The target is a type II toxin-antitoxin system RelE/ParE family toxin from Flavobacterium.

Target sequence: MARRLIWSVESRNSRKNIFDYWNNRNKSKVYSRKQNLLFNTNLKIVVQLPELGKPTFRKDSKFIIISHFEIIYKITPDEIVVLDIWDTRQKPQDFPIK

Starting nanobody (VHH), numbered sequentially along the chain: QVQLQESGGGLVQAGGSLRLSCAASGRSISNYAMGWFRQAPGKEREFVTAIGPEGDIPNYADSVKGRFTISRDNAKNTAYLQMNSLKPEDTAVYYCAGGLLSDLRGSSGYRYWGQGTQVTVSS

Predicted structure:
Amino acid sequence: MARRLIWSVESRNSRKNIFDYWNNRNKSKVYSRKQNLLFNTNLKIVVQLPELGKPTFRKDSKFIIISHFEIIYKITPDEIVVLDIWDTRQKPQDFPIK
Amino acid sequence: QVQLQESGGGLVQAGGSLRLSCAASGRSISNYAMGWFRQAPGKEREFVTAIGPEGDIPNYADSVKGRFTISRDNAKNTAYLQMNSLKPEDTAVYYCAGGLLSDLRGSSGYRYWGQGTQVTVSS
Repeated sequence: MARRLIWSVESRNSRKNIFDYWNNRNKSKVYSRKQNLLFNTNLKIVVQLPELGKPTFRKDSKFIIISHFEIIYKITPDEIVVLDIWDTRQKPQDFPIK
Repeated sequence: QVQLQESGGGLVQAGGSLRLSCAASGRSISNYAMGWFRQAPGKEREFVTAIGPEGDIPNYADSVKGRFTISRDNAKNTAYLQMNSLKPEDTAVYYCAGGLLSDLRGSSGYRYWGQGTQVTVSS
């Protein structure tokens, strides 16, 4: 059986925050809808070929890069669990002041 | 929105101990590596230590190995840094960070950062 794709609570929150940011900046949902489709398309590939992602500090986790987004996922026998999405183009105020 | 808040800093004599806490809110830390970095005046931010999501794979900078111990309590959503045998060269602002990427020793591997807590070690 193919693994199920699961979005963690953290990853759903990150996805929502990413979409809220771009929807507000663009005053349109068009970009976010396109990005969501791109996420889902690439995650279908990950479900079939999970070891193609780049390594993380965890042996059970990988990440892929889609556009300017990094998607981190965990591999279990039955599931691919999206742990987080990081948007490399958002402003640094979501990070501490250096 | 994730917020990390350090506490436990202060002034201490050389040879003394401090315990720093990093309390997280807005997001569970259970899936993140937690790290500590420090920055002394006029110097670049440097890696101190990091610990994996389940308390696994503790990693220490050579300068603190044997003196500092990182730990975490996922139920309290908090990471800790126990600092023993403190030296004046440990004086810095200490930052807590959270991340998922493979490079735990570089600051670029962390996406969530606290505001920092001052540690000052007098001779």

All structures here are computed rather than measured, so every effect on binding is a prediction.

The first step is Y32K + R111Y, and the binder ends up with worse predicted binding. CDR1 trades an aromatic ring for a positive charge, and CDR3 makes the opposite trade. Neither the starting design nor the variant can be placed reliably on the target, so contacts cannot explain the loss. Both mutations are dropped.

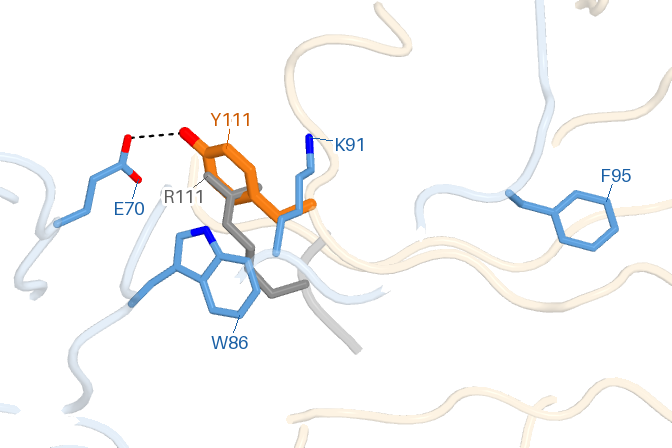
R111Y is shown with the old side chain in gray, the new one in orange and target residues E70, W86, K91 and F95 in blue. Each close-up shows one of several predicted models, with close polar atoms joined by dashes; the text goes by what most predictions agree on, which may be fewer bonds.

In simulations of the complex, the S28Y + G99V + L104F + R111H variant is predicted to bind less favorably than the starting design. Three of these mutations add bulk to CDR1 or CDR3, and losing G99 also restricts the backbone. Crowding is possible, but there is no dependable model of the interface to confirm it. The starting design stays.

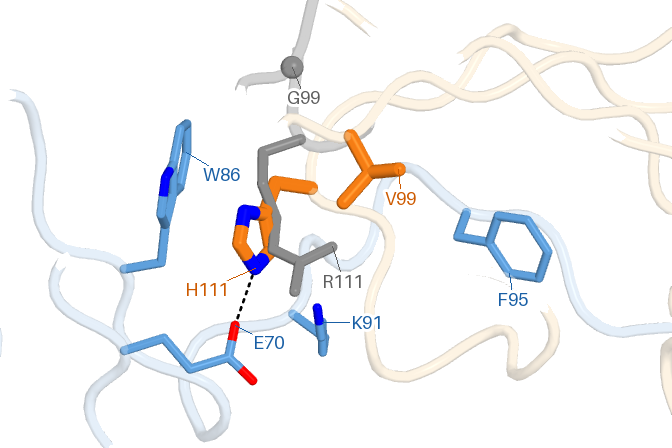
R111H and G99V are shown with target E70, W86, K91 and F95.

The R27N + N31G variant, set against the starting design, is predicted to be a weaker binder. CDR1 loses a long, charged side chain and gains a flexible glycine. Its position on the target remains uncertain, as does the cause, and the pair is discarded.

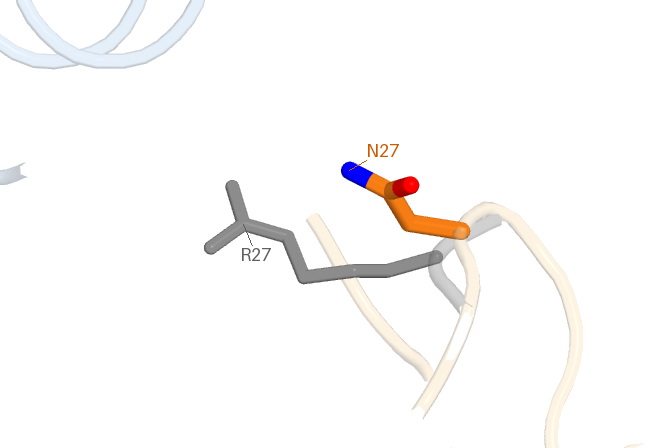
R27N is shown with the old binder laid onto the new pose and no target residue close enough to draw.

If Y32F + L101H + L104I + G106S is applied, binding is expected to stay about flat. The step removes a hydroxyl from CDR1, makes two CDR3 positions more polar and reshapes a hydrophobic side chain. No clear binding mode emerges, and the variant is not kept.

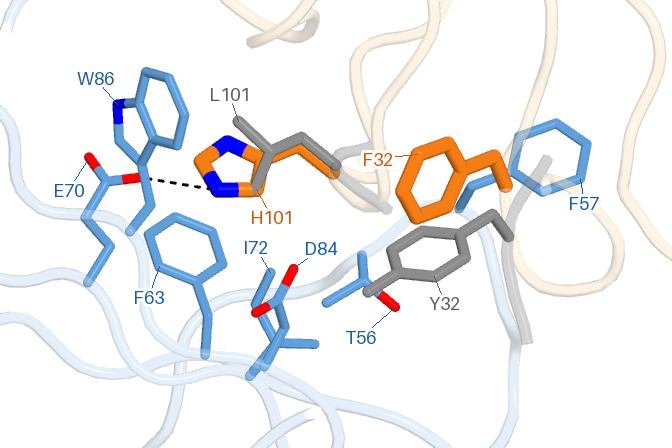
L101H and Y32F are shown with target residues including F57, F63 and W86.

With S102A, predicted binding holds roughly steady. Removing this CDR3 hydroxyl is not enough to give the binder a well-defined place on the target, and the starting design remains the best design so far.

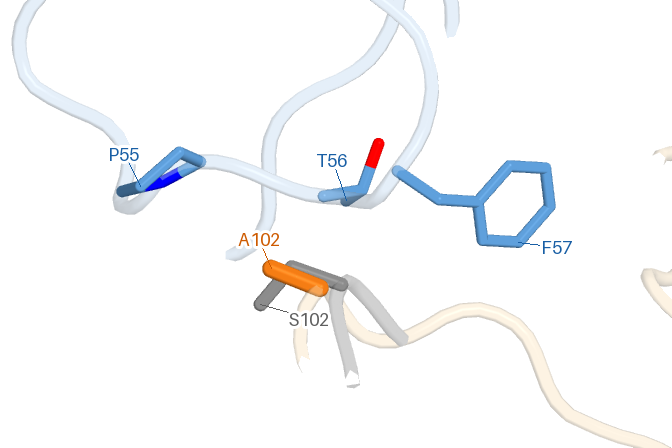
S102A is shown with target P55, T56 and F57.

As for Y32R + G99L, the binder ends up with worse predicted binding. A positive charge again replaces the CDR1 ring, and a hydrophobic side chain again replaces G99 in CDR3. Either could be responsible, and no trustworthy contacts distinguish them. Neither is retained.

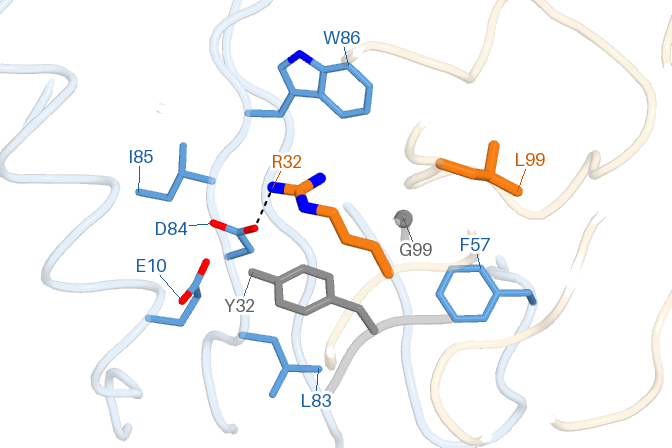
Y32R and G99L are shown with target residues including F57, D84 and W86.

In simulations, the Y32E + Y112F variant is predicted to bind less favorably than the starting design, and it is set aside. The interface is still undefined. Charges of both signs at binder position 32 have now accompanied losses, which suggests a preference for an uncharged side chain, although each came with another mutation.

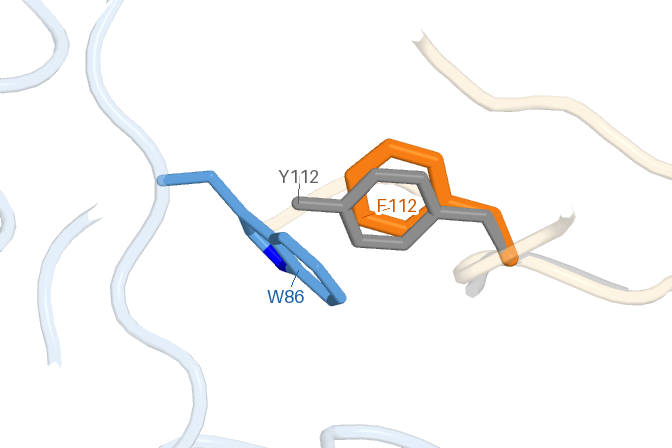
Y112F is shown with target W86, with the old binder laid onto the new pose.

The A33V variant is predicted to be roughly equivalent to the starting design as a binder. CDR1 appears to tolerate the larger, branched side chain, but no reliable contact can be assigned to it. The starting design stays.

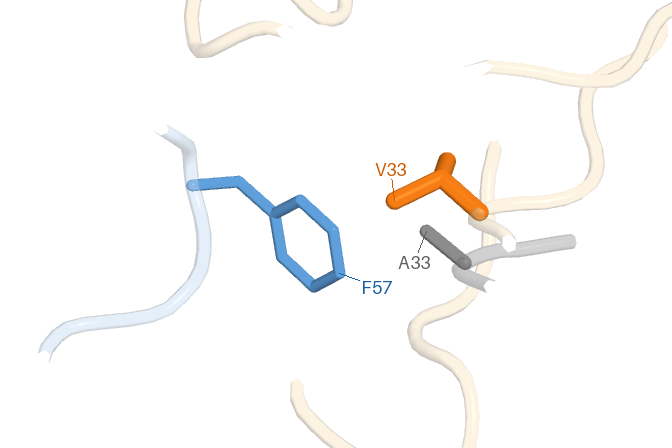
A33V is shown with target F57.

If Y32F + I57S + L101S + S102A is applied, predicted binding goes up sharply, and the binder takes a well-defined position for the first time. F32 in CDR1 rests against target W86, while S57 in CDR2 only grazes target F57. In CDR3, S101 meets target F63, and A102 lies along the target loop of P55, T56 and F57, forming a backbone-to-backbone hydrogen bond with P55.

Small side chains at 101 and 102 may let CDR3 approach closely enough to make that bond. No mutation can take sole credit, however: S102A alone changed little, as did the earlier combination containing Y32F. All four are carried forward in the new best design so far.

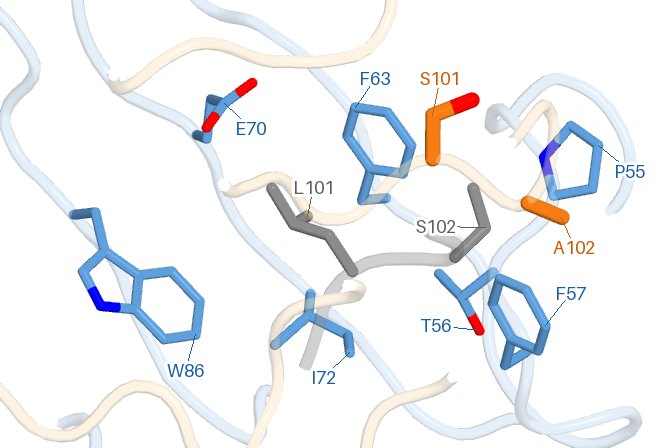
S102A and L101S are shown with target residues including P55, T56, F57 and F63.

With N31L, predicted binding improves, and the mutation is kept. This CDR1 position lies against target W86 both before and after. Leucine is close to asparagine in size but offers hydrocarbon in place of an amide, so it probably covers the indole ring at a lower cost in shed water. Elsewhere, binder R111 gains contact with target T88 and binder A102 loses contact with target F57, so even this single mutation may act partly at a distance.

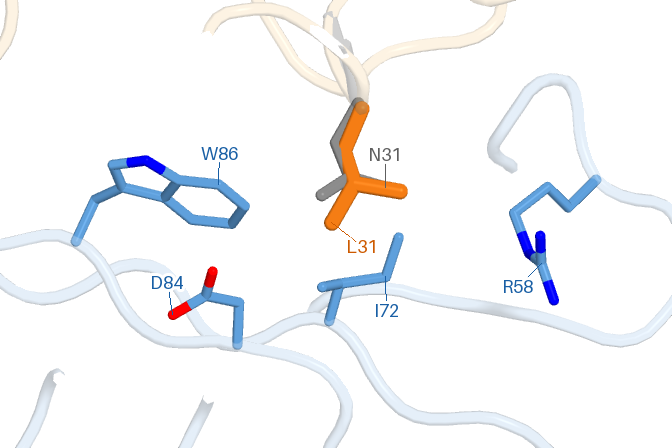
N31L is shown with target R58, I72, D84 and W86.

As for S28T + D56N + L100Q + A102G, the binder ends up with far worse predicted binding. In CDR3, L100 had nestled among target F63, I72 and W86. Q100 keeps only I72, though it adds a backbone hydrogen bond with target F57. G102 loses the bond to target P55 and the packing against P55 and T56, and merely brushes F57. Binder positions 28 and 56 have marginal contacts at most in either design.

The binder shifts, and its Q1 and R27 lose contacts that new ones elsewhere do not appear to offset. A polar amide in a hydrophobic cluster and a more flexible loop are plausible causes. The step is rejected.

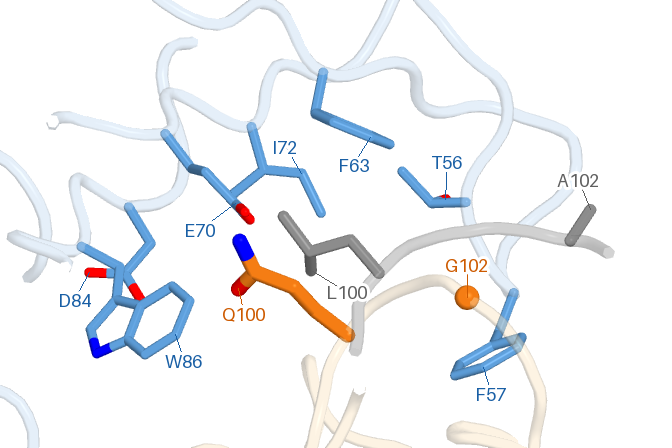
L100Q and A102G are shown with target residues including F57, F63, I72 and W86.

In simulations, the A33V + L104T variant is predicted to bind more favorably than the best design so far, which it replaces. Position 33 in CDR1 and position 104 in CDR3 both touch target F57 before and after, so no new contact explains the gain. One side chain grows as the other shrinks, which may improve the fit around the ring. A33V alone made little difference in the starting design, but that different background cannot show which mutation matters here.

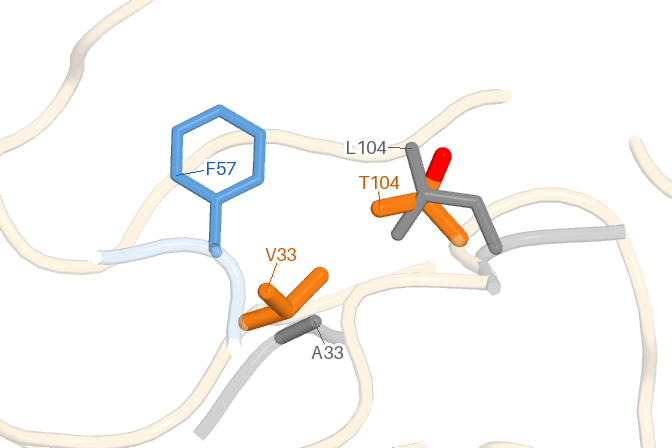
L104T and A33V are shown with target F57.

The L31I + S101R + R111K + Y112Q variant, set against the best design so far, is predicted to be a much weaker binder and can no longer be placed reliably. Previously, binder L31 covered target W86, binder S101 met target F63, and binder R111 formed a salt bridge with target E70 while touching T88. Binder Y112 made only glancing contacts. Isoleucine and lysine preserve chemistry but alter shape and reach, and arginine puts bulk and charge beside a phenyl ring. Any of these might disturb the fit, and none is kept.

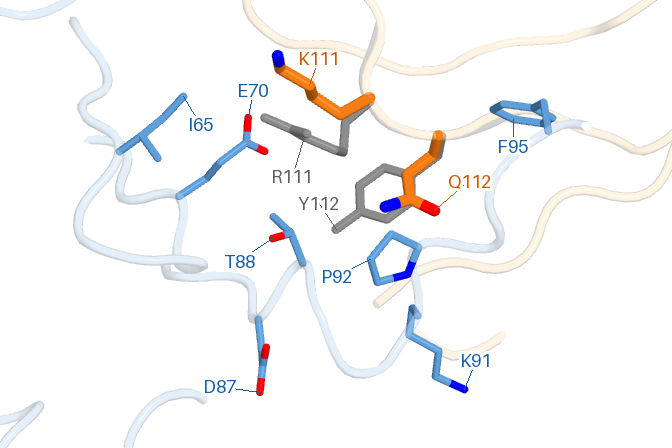
R111K and Y112Q are shown with target residues including E70, D87 and T88, with the variant laid onto the earlier design's pose.

If R27Y + E54Y is applied, binding is expected to go down steeply. R27 in CDR1 had formed a salt bridge with target D84 and hydrogen bonds with target S14 and the I85 backbone, while lying against W86. Y27 preserves only the W86 contact. In CDR2, Y54 replaces a salt bridge to target R58 with a hydrogen bond, and binder Q1 also loses its hold on target D87.

Tyrosine cannot reproduce the charge and multiple hydrogen bond donors of arginine, so the broken R27 network is a likely cause, though E54Y may share the blame. Both mutations are dropped.

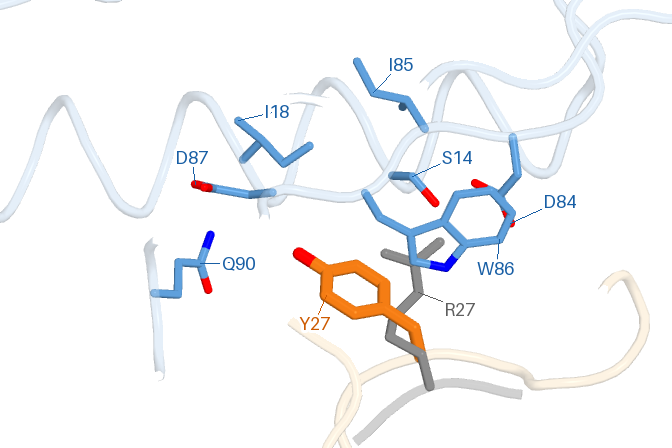
R27Y is shown with target residues including S14, D84, I85 and W86.

With L31F + L100A + T104F + R111K, predicted binding weakens greatly, and the binding mode becomes uncertain. Alanine is probably too short to fill the space binder L100 occupied among target F63, E70, I72 and W86. The two phenylalanines may also crowd target W86 and F57, and lysine may meet E70 differently. These effects cannot be separated, and the variant is discarded.

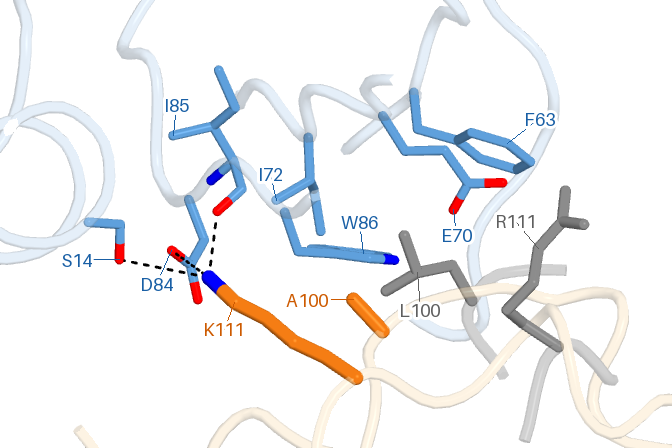
L100A and R111K are shown with target residues including F63, E70, I72 and W86.

As for S101L + A102P, the binder ends up with far worse computed binding. L101 still touches target F63, and P102 still lies against target P55 and T56, but the backbone hydrogen bond to P55 is gone. Proline has no amide hydrogen to donate, which could explain that loss, while the larger leucine may displace CDR3. Binder L100 gains a backbone bond with target F57 but loses contact with E70, and binder S57 and R111 also lose packing. The pair is not kept.

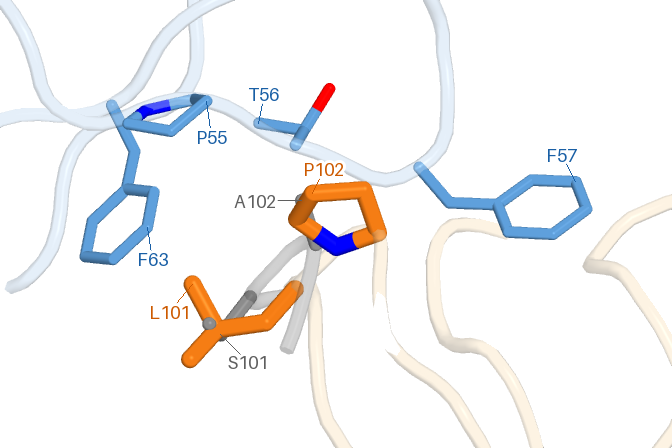
A102P and S101L are shown with target P55, T56, F57 and F63.

In simulations, the G26D + R111M variant is predicted to bind more favorably than the best design so far, and both mutations are carried forward. Position 26 in CDR1 has no lasting target contact in either form. In CDR3, M111 gives up the salt bridge with target E70 but still lies against E70 and T88, and it now reaches W86. Neighboring Y112 settles against target W86 and forms a hydrogen bond with the D87 backbone. Binder A102 regains target F57, while binder L100 loses target E70.

Better enclosure of the tryptophan seems to outweigh the salt bridge, although an indirect contribution from D26 cannot be excluded.

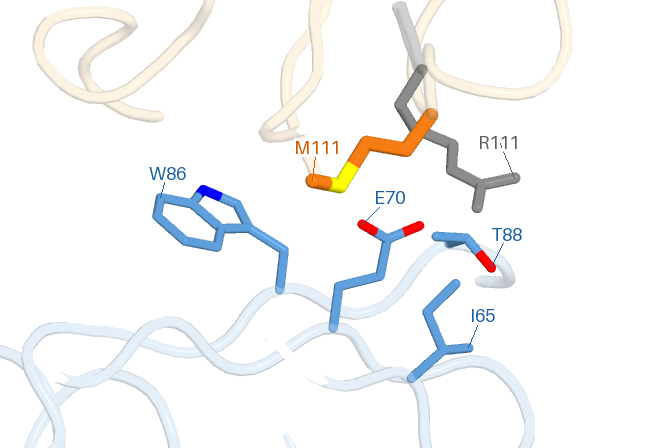
R111M is shown with target I65, E70, W86 and T88.

The L31I + F32Y + P53L + M111F variant is predicted to be a much weaker binder than the best design so far, and it sits differently on the target. Both mutated CDR1 residues leave target W86: I31 moves to target L83, and Y32 forms a hydrogen bond with target D84. L53 in CDR2 touches target R58 as well as F57, and F111 keeps target W86 but trades E70 and T88 for I72. These mutations largely preserve hydrophobic character, so the loss suggests that shape matters too. The step is rejected.

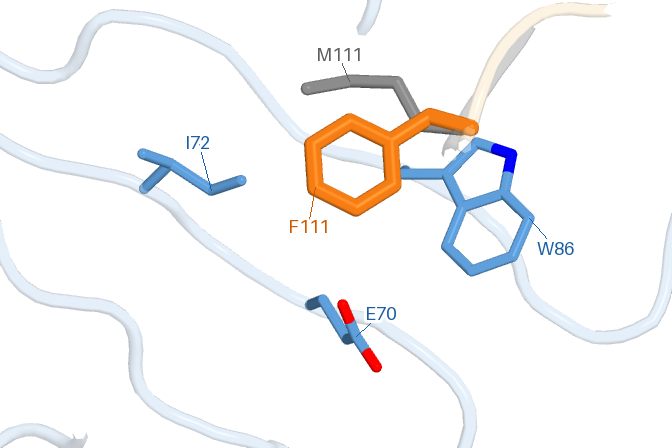
M111F is shown with target E70, I72 and W86, with the old binder laid onto the new pose.

If F32V + L100A + S101R + Y112K is applied, predicted binding falls sharply. Binder V32, A100 and K112 all still touch target W86, but A100 no longer reaches target F63 or I72, and K112 lacks the hydrogen bond to target D87. The binder shifts, pulling its Q1 away from target I18 and D87 and breaking the bond from its R27 to target I85.

New salt bridges join binder R101 to target E70 and binder E54 to target R58, and A100 gains a backbone bond with target F57. These apparently cannot repay the lost contacts, and the variant is dropped.

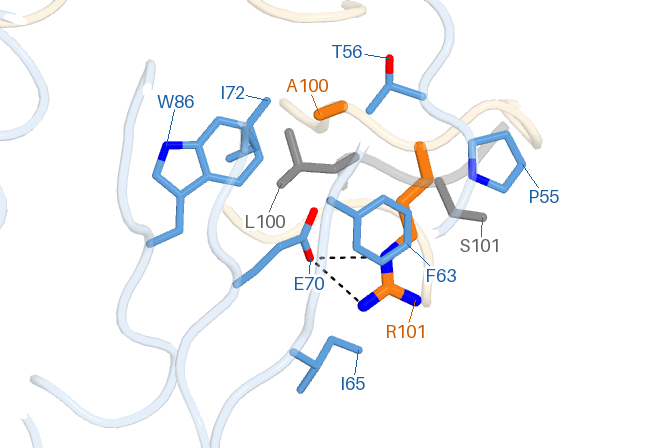
L100A and S101R are shown with target residues including F63, E70, I72 and W86.

The best design overall carries G26D + N31L + Y32F + A33V + I57S + L101S + S102A + L104T + R111M. It has a confidently modeled interface and is predicted to bind far better than the starting design.

Final sequence: QVQLQESGGGLVQAGGSLRLSCAASDRSISLFVMGWFRQAPGKEREFVTAIGPEGDSPNYADSVKGRFTISRDNAKNTAYLQMNSLKPEDTAVYYCAGGLSADTRGSSGYMYWGQGTQVTVSS

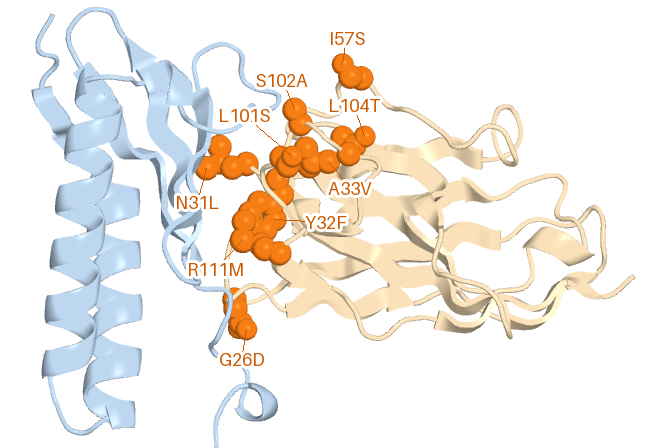
The whole final complex is shown with the target in pale blue, the binder in pale orange and the side chains that differ from the start as orange spheres.

The predictions favor a binder that surrounds target W86 with well-fitted, mostly hydrophobic side chains: L31 and F32 from CDR1, and L100, M111 and Y112 from CDR3. Leucine at 100 is long enough to reach target F63 and I72 as well. Target F57 is met by compact residues, namely binder V33, P53, S57, A102 and T104. Serine at 101 and alanine at 102 suit the stretch of CDR3 that bonds to the backbone of target P55. Arginine at binder position 27 supplies a polar anchor to target S14, D84 and I85, while framework Q1 rests on target I18, D87 and Q90.

The predictions disfavor variants that replace binder R27, put a charge at 32, shorten L100 or make it polar, enlarge S101, or place glycine or proline at 102, although each of these changes was tested only alongside others. A new salt bridge or hydrogen bond does not appear worth pursuing if it comes at the expense of the packing around the target's aromatic rings.